# A helical minibinder against a NIPSNAP family protein

The starting design is a helical minibinder of 81 residues, and it has no reliably predicted position on its target, a NIPSNAP family protein from *Mycolicibacterium cosmeticum*.

Target sequence: MLELRTYSLANEAARRRYTEDFWPGHVRSLAKYGITVHGVWTDTATDGHRVLALIGYRAGEDPHRLADAYRASTDFAADHAGFDVALITSVHTVTLEPVAGT

Starting binder: MKEFKEEIEELIKILERMLAELEKEGGNPEIVEQVKYRIEELKSIQRRGVPEEHIEFLLEFLRDLARSFVVMVEEDLKKNN

Computed backbone of the complex, before any changes:
Amino acid sequence: MLELRTYSLANEAARRRYTEDFWPGHVRSLAKYGITVHGVWTDTATDGHRVLALIGYRAGEDPHRLADAYRASTDFAADHAGFDVALITSVHTVTLEPVAGT
Amino acid sequence: MKEFKEEIEELIKILERMLAELEKEGGNPEIVEQVKYRIEELKSIQRRGVPEEHIEFLLEFLRDLARSFVVMVEEDLKKNN
Repeated sequence: MLELRTYSLANEAARRRYTEDFWPGHVRSLAKYGITVHGVWTDTATDGHRVLALIGYRAGEDPHRLADAYRASTDFAADHAGFDVALITSVHTVTLEPVAGT
Repeated sequence: MKEFKEEIEELIKILERMLAELEKEGGNPEIVEQVKYRIEELKSIQRRGVPEEHIEFLLEFLRDLARSFVVMVEEDLKKNN
């Protein structure tokens, strides 16, 4: 199962820190919980400060349960140590369904 | 519906309790510092506030983060016993 997550940041400096300082360690942490990050992107809109992540969950597992395990872990606390989480202003999540014949 | 400041204050109290337990039981200095950092950030958020459209998202995120710190502290205290 795949999700596309769009994170909005308060400003461009926060968006840079999020991609440069946060996401590399976050990808490694998520992998321990059966959560695969297939890619992380910024969009090119000049008036947005967004980061997009394509997230996959281990087959045969409930994605909600895997995500809950990560959020209850010490990895979640450690990943967010030193990052001002108020700079993340919203997260939008879309569950992706494959298109038949593609 | 609880006010934003009251919700943040509840989270601060939880973390202050965890910090007191760590200090009483001689917890890991790195974890003590991480908990202190989180308390200071919550107090800062409480003082400066956030736009109303961000409140619900931020509170949910902060609740999850506080729970993660509780687990981290409890695991550290087990090692000391």

All structures and outcomes here come from computational prediction and scoring of the interface, and none is confirmed by experiment. Each round makes one mutation in the binder and compares the result with the baseline, the best design up to that point.

## Round 1: His54Arg

His54, in the binder's third helix, has no assignable partner while the pose is uncertain. Arginine here scores about level with the baseline and is not kept. It does form hydrogen bonds to the backbone of target Ala86, Ile88 and Thr89 and rests against Thr89, but these contacts alone appear insufficient to improve the design.

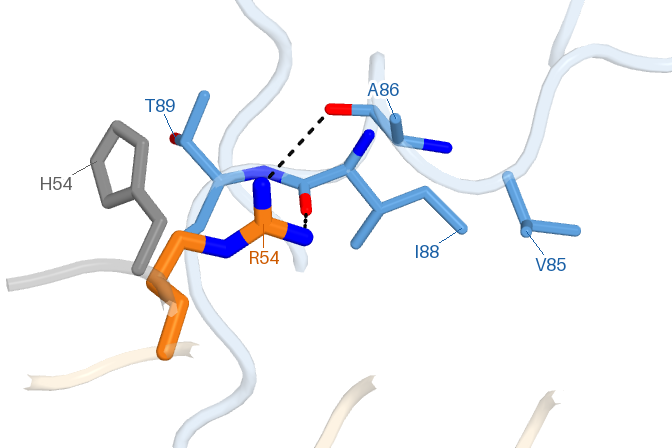
His54Arg with target Val85, Ala86, Ile88 and Thr89, showing the old side chain in gray, the new one in orange and target residues in blue. Dashes in these pictures mark polar contacts in a single prediction; only those that persist from model to model count as bonds in the text.

## Round 2: Phe69Trp

Phe69, farther along the third helix and likewise without defined contacts, becomes the larger aromatic tryptophan. The score is essentially unchanged, and phenylalanine stays. The binder's placement remains unresolved, so there are no contacts to interpret.

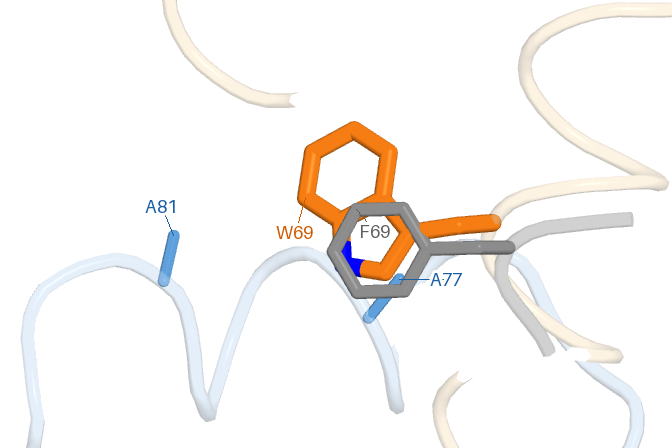
Phe69Trp with target Ala77 and Ala81.

## Round 3: Phe57Tyr

This mutation adds a hydroxyl to Phe57, another third-helix residue with no established partner. There is no appreciable predicted gain or loss, and the baseline stands. The tyrosine lies against Val91 in a target strand, a contact that seems to add little.

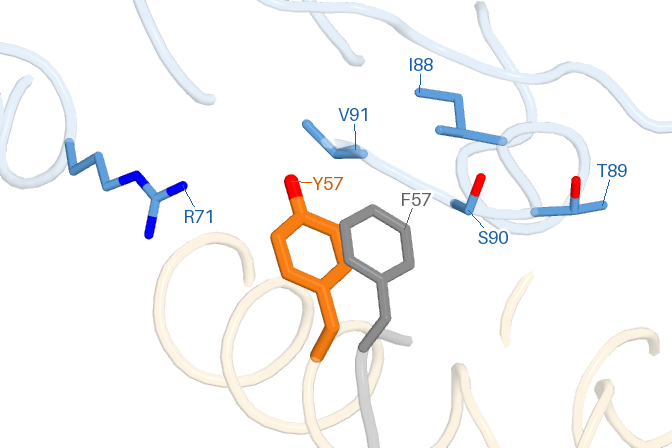
Phe57Tyr with target Arg71 and Ile88 through Val91.

## Round 4: Leu65Met

Leu65 in the third helix, whose contacts are also undefined, gives way to the more flexible methionine. The variant scores on a par with the starting design and is set aside. It still has no dependable pose, so the round says little about what this position prefers.

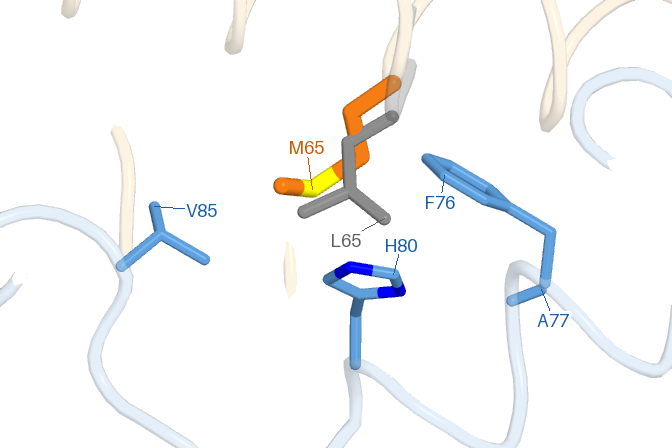
Leu65Met with target Phe76, Ala77, His80 and Val85.

## Round 5: Glu41Asn

Glu41 sits in the binder's second helix, with no partner that can be assigned. Replacing it with the shorter, neutral asparagine brings a large predicted gain, and the variant becomes the baseline.

Asn41 lies against Asp84 in a target loop and forms a hydrogen bond with it. A glutamate in the same place would probably repel that aspartate, whereas an amide can donate a hydrogen bond to it. Relief of repulsion and the new bond may both contribute.

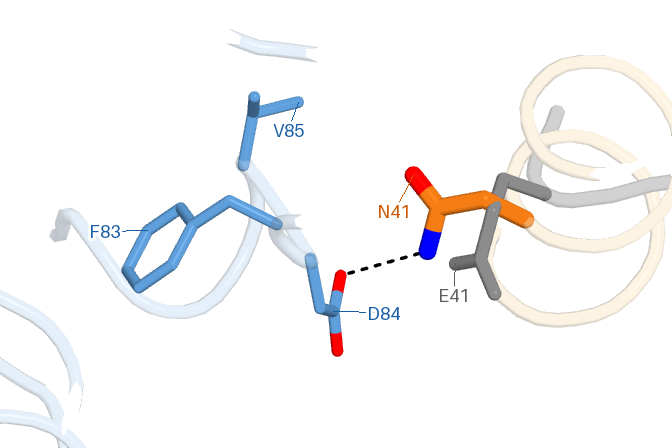
Glu41Asn with target Phe83, Asp84 and Val85.

## Round 6: Ser68Glu

In the new baseline, Ser68 of the third helix nestles against target Phe76 and Ala77 and hydrogen-bonds to the backbone of Ser73 and Ala77. Glutamate here scores far below the baseline and is discarded. The binder no longer takes up a reliable pose. The likely cause is that a long, charged side chain cannot fit where the binder approaches the target helix so closely.

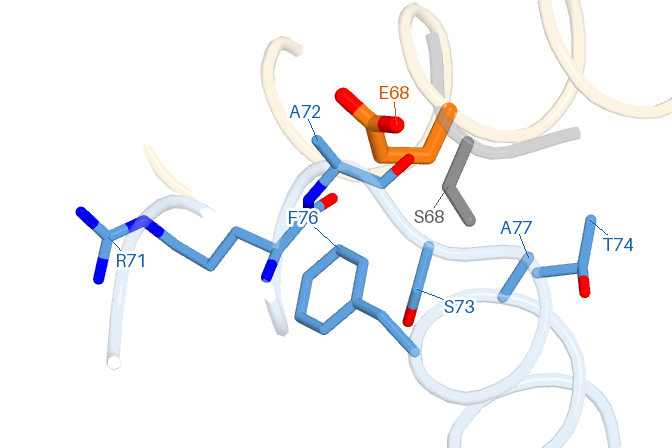
Ser68Glu with target Arg71 through Thr74, Phe76 and Ala77.

## Round 7: His54Arg

His54Arg is now made in the binder carrying Asn41, where the histidine touches target Thr89. The variant scores far above the baseline and is carried forward.

As in round 1, the arginine contacts target Thr89 and hydrogen-bonds to the backbone of Ala86, Ile88 and Thr89. Its reach and multiple donor groups suit the exposed carbonyls of a loop running into a strand. Farther along the helix, binder Phe69 gains contact with target Ala81, and binder Val71 with target Thr74. Only Asn41 distinguishes this variant from that of round 1, which suggests that the arginine pays off once the neighboring contact with target Asp84 is favorable.

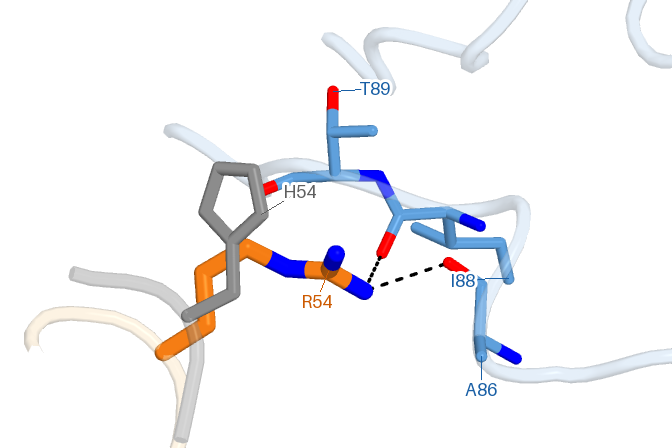
His54Arg with target Ala86, Ile88 and Thr89.

## Round 8: Gln34Met

Gln34, in the second helix, rests on target Ala81. Methionine gives a clear predicted gain and joins Asn41 and Arg54 in the baseline. Its partner is still Ala81, so the contacts alone do not explain the improvement. Plausibly, a nonpolar side chain of similar length is a better neighbor for an alanine methyl group than an amide that prefers water.

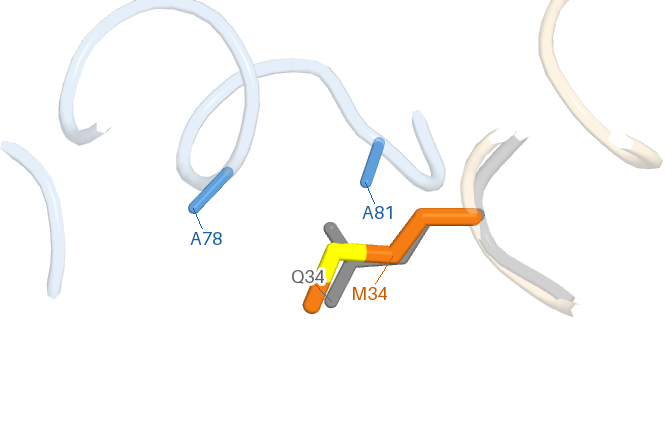
Gln34Met with target Ala78 and Ala81.

## Round 9: Ala66Val

Ala66 in the third helix makes no persistent contact with the target. Valine leaves the score about where it was and is not adopted. It too stays off the target, although nearby contacts shift. Binder Tyr37 gains a hydrogen bond to the backbone of target Gly82 and binder Phe57 meets target Val91, while binder Tyr37 and Phe69 both leave target Ala81. These changes may roughly cancel.

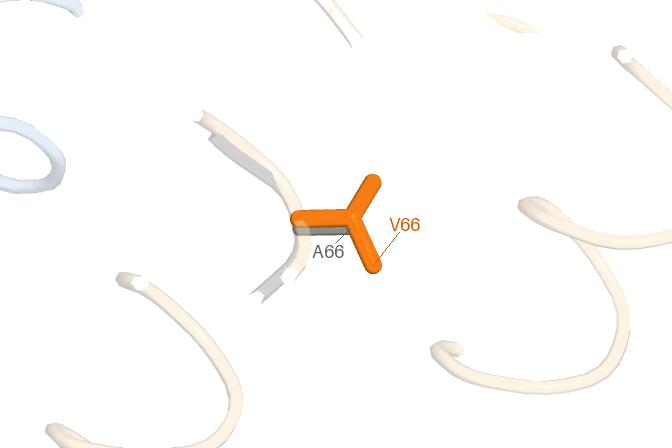
Ala66Val, with no target residue near enough to be drawn.

## Round 10: Glu53Ser

Glu53, near the start of the third helix, has no regular partner on the target. Serine scores much the same, so the baseline is unchanged. The serine finds no partner either, and the charge here appears to matter little, even next to binder Arg54.

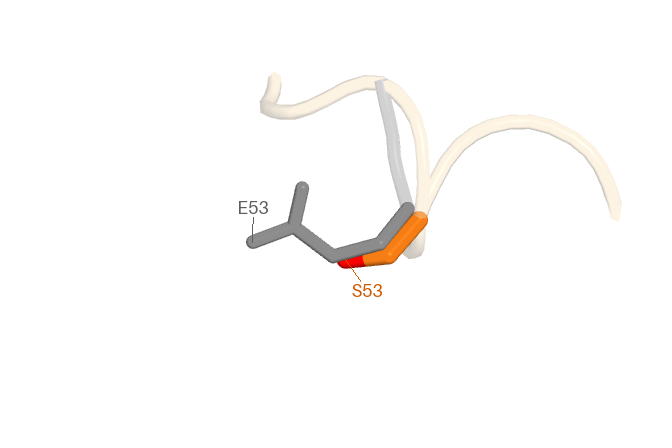
Glu53Ser, with no target residue in drawing range.

## Round 11: Tyr37Leu

Tyr37 of the second helix lies across target Ala81, Gly82 and Phe83 and hydrogen-bonds to the backbone of Phe83 and Asp84. Leucine produces a predicted loss, and tyrosine is retained.

The leucine only grazes target Ala81 and Gly82. Binder Val71 and Met72 also lose contact with target Thr74 and Ala78, respectively, although binder Ser68 gains a hydrogen bond to the backbone of target Ser73. This loop seems to favor both a broad ring to cover it and a hydroxyl to engage its backbone, and leucine offers neither.

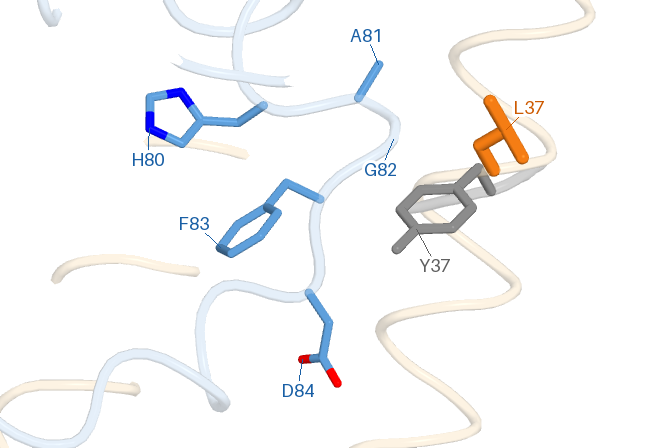
Tyr37Leu with target His80 through Asp84.

## Round 12: Ser68Asn

Binder Ser68, which in this baseline touches target Phe76 and Ala77 and hydrogen-bonds to the Ala77 backbone, becomes asparagine. The predicted loss is large, and serine stays.

Asn68 contacts target Arg71 and Phe76 but lacks the backbone bond, and the binder shifts. Its Met34 reaches target Ala77, while its Arg38, Phe61 and Asp64 lose their respective links to target Phe83, His80 and Arg71. Since neutral asparagine and charged glutamate both fare badly, size is the likelier common cause than charge.

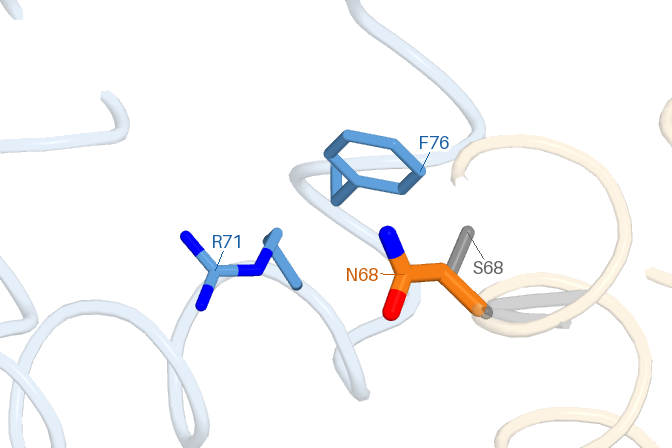
Ser68Asn with target Arg71 and Phe76, the old binder superimposed on the new pose.

## Round 13: Ile45Ala

Ile45 in the second helix makes a nonpolar contact with target Ala86. Trimming it to alanine puts the design far below the baseline, and the mutation is dropped.

Alanine scarcely reaches Ala86. Hydrogen bonds from binder Tyr37 and Asn41 to target Asp84 disappear, as does the one from binder Arg54 to target Ala86, and new contacts with target Gly82, Arg71 and Ser73 do not make up for them. The bulk of isoleucine probably helps seat the loop so that the surrounding polar groups line up.

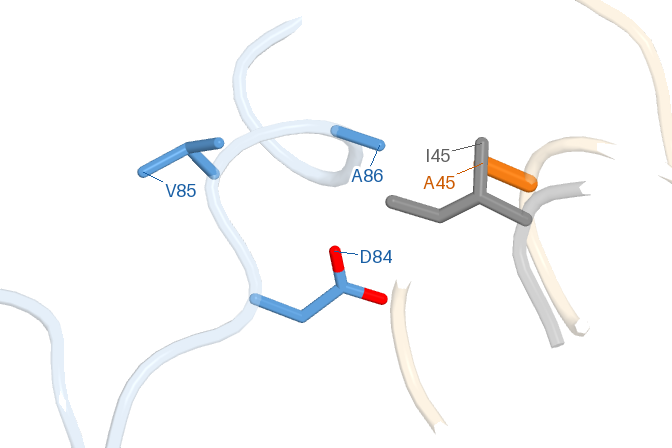
Ile45Ala with target Asp84, Val85 and Ala86.

## Round 14: Glu25Asn

Glu25 belongs to the binder's first helix and has no lasting contact with the target. The change to asparagine is neutral in score and is not kept. Asn25 also stays clear of the target, and binder Val71 loses its contact with target Thr74 at no evident cost. The same exchange matters greatly at position 41, so its value seems to depend on what the side chain faces.

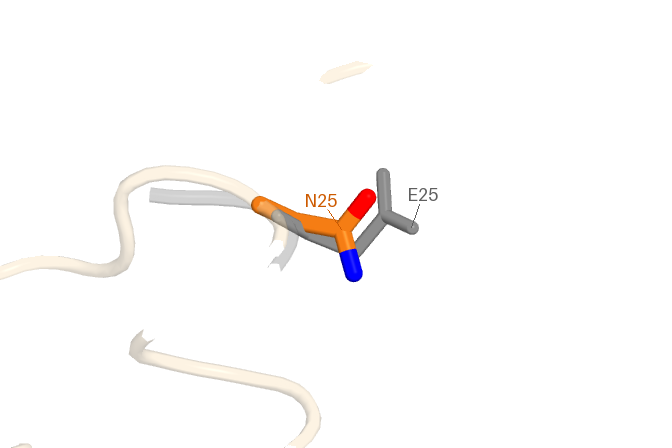
Glu25Asn, with no target residue close enough to appear.

## Round 15: Arg48Tyr

Arg48, toward the end of the second helix, forms a salt bridge with target Asp84. Tyrosine causes a large predicted loss, so arginine remains.

The tyrosine has no consistent target contact. Binder Arg54 loses its bonds to the backbone of target Ala86 and Thr89, and binder Leu58 parts from Ala86, while binder Ser68 gains a bond to the backbone of target Ser73. A neutral ring cannot replace the charge pair, which probably also steadies this end of the interface.

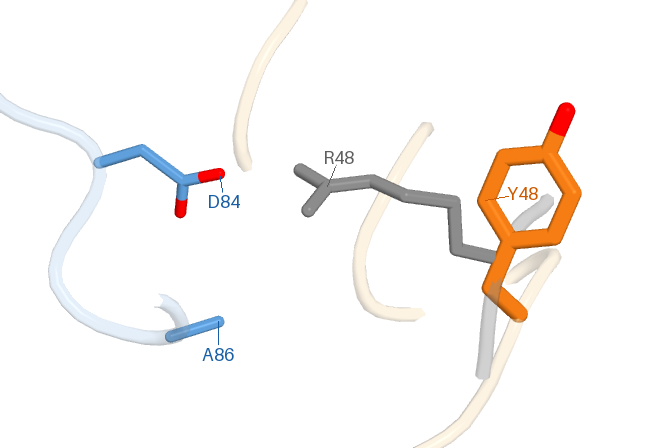
Arg48Tyr with target Asp84 and Ala86.

## Round 16: Ile45Lys

Binder Ile45, the nonpolar neighbor of target Ala86, becomes lysine. The variant scores far below the baseline and is not retained.

Lys45 forms a salt bridge with target Asp84, but the Ala86 contact is gone and binder Arg48 loses its own bridge to that aspartate. Binder Ser68 again picks up the backbone of target Ser73. The lysine apparently takes over an existing charge pair without adding one. Together with the alanine result, this points to nonpolar packing as the job of position 45.

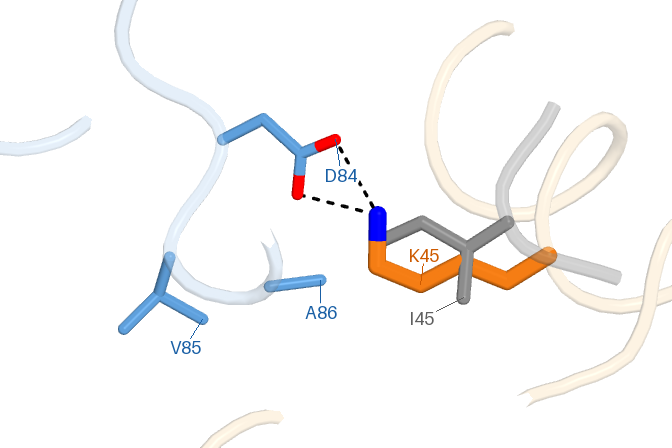
Ile45Lys with target Asp84, Val85 and Ala86.

## Round 17: Asp64Leu

Asp64 in the third helix forms a salt bridge with target Arg71 and leans on target Phe76. Leucine scores about even with the baseline, which stays as it is.

Leu64 only brushes those two residues. Binder Met72 loses target Ala78, and binder Ser68 gains the bond to the backbone of target Ser73. This salt bridge thus appears dispensable, perhaps because its attraction barely repays the cost of drawing both charges partly out of water.

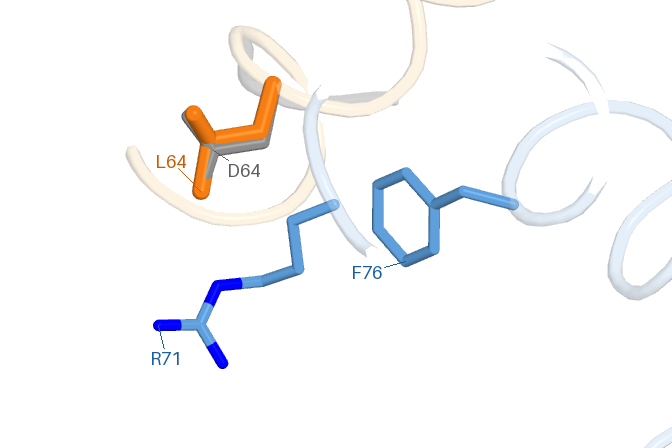
Asp64Leu with target Arg71 and Phe76.

## The final design: Gln34Met, Glu41Asn and His54Arg

The best design is the baseline set in round 8. It scores far above the starting design, and its interface is predicted with confidence.

Final binder: MKEFKEEIEELIKILERMLAELEKEGGNPEIVEMVKYRIENLKSIQRRGVPEERIEFLLEFLRDLARSFVVMVEEDLKKNN

The binder's second helix follows the target from His80 to Ala86, across the loop that holds Asp84. Its third helix runs from target Thr89 to the helical surface around Thr74, Phe76 and Ala77.

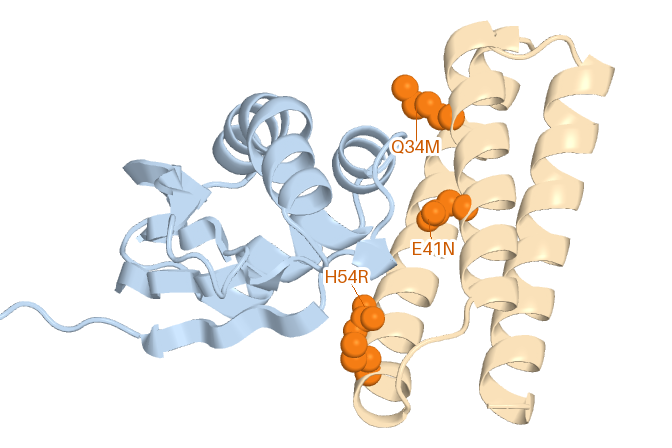
The final complex, with the target in pale blue, the binder in pale orange and the side chains of Gln34Met, Glu41Asn and His54Arg as orange spheres.

## What this target wants from a binder

The predictions favor a binder that complements target Asp84 and the exposed backbone around it. On the binder, this means a neutral amide at position 41, arginine at 48 for the salt bridge, and tyrosine at 37 to cover the loop and bond to it. With Asn41 present, arginine at 54 is strongly favored, reaching the backbone of target Ala86, Ile88 and Thr89.

Nonpolar side chains are favored opposite two target alanines: binder Met34 against Ala81 and binder Ile45 against Ala86. Binder position 68 does best with the small serine, close against target Phe76 and Ala77. Around it, binder Phe61, Leu65, Phe69, Val71 and Met72 add packing in the model, and binder Arg38 bonds to the backbone of target His80 and Phe83, though their individual contributions are not established.

The predictions argue against glutamate at binder position 41, larger side chains at 68, leucine at 37, a small or charged residue at 45, and trading the charge at 48 for an aromatic ring. The mutations tried at positions 25, 53 and 66, which lie off the interface, make little difference, and neither does giving up the salt bridge at 64.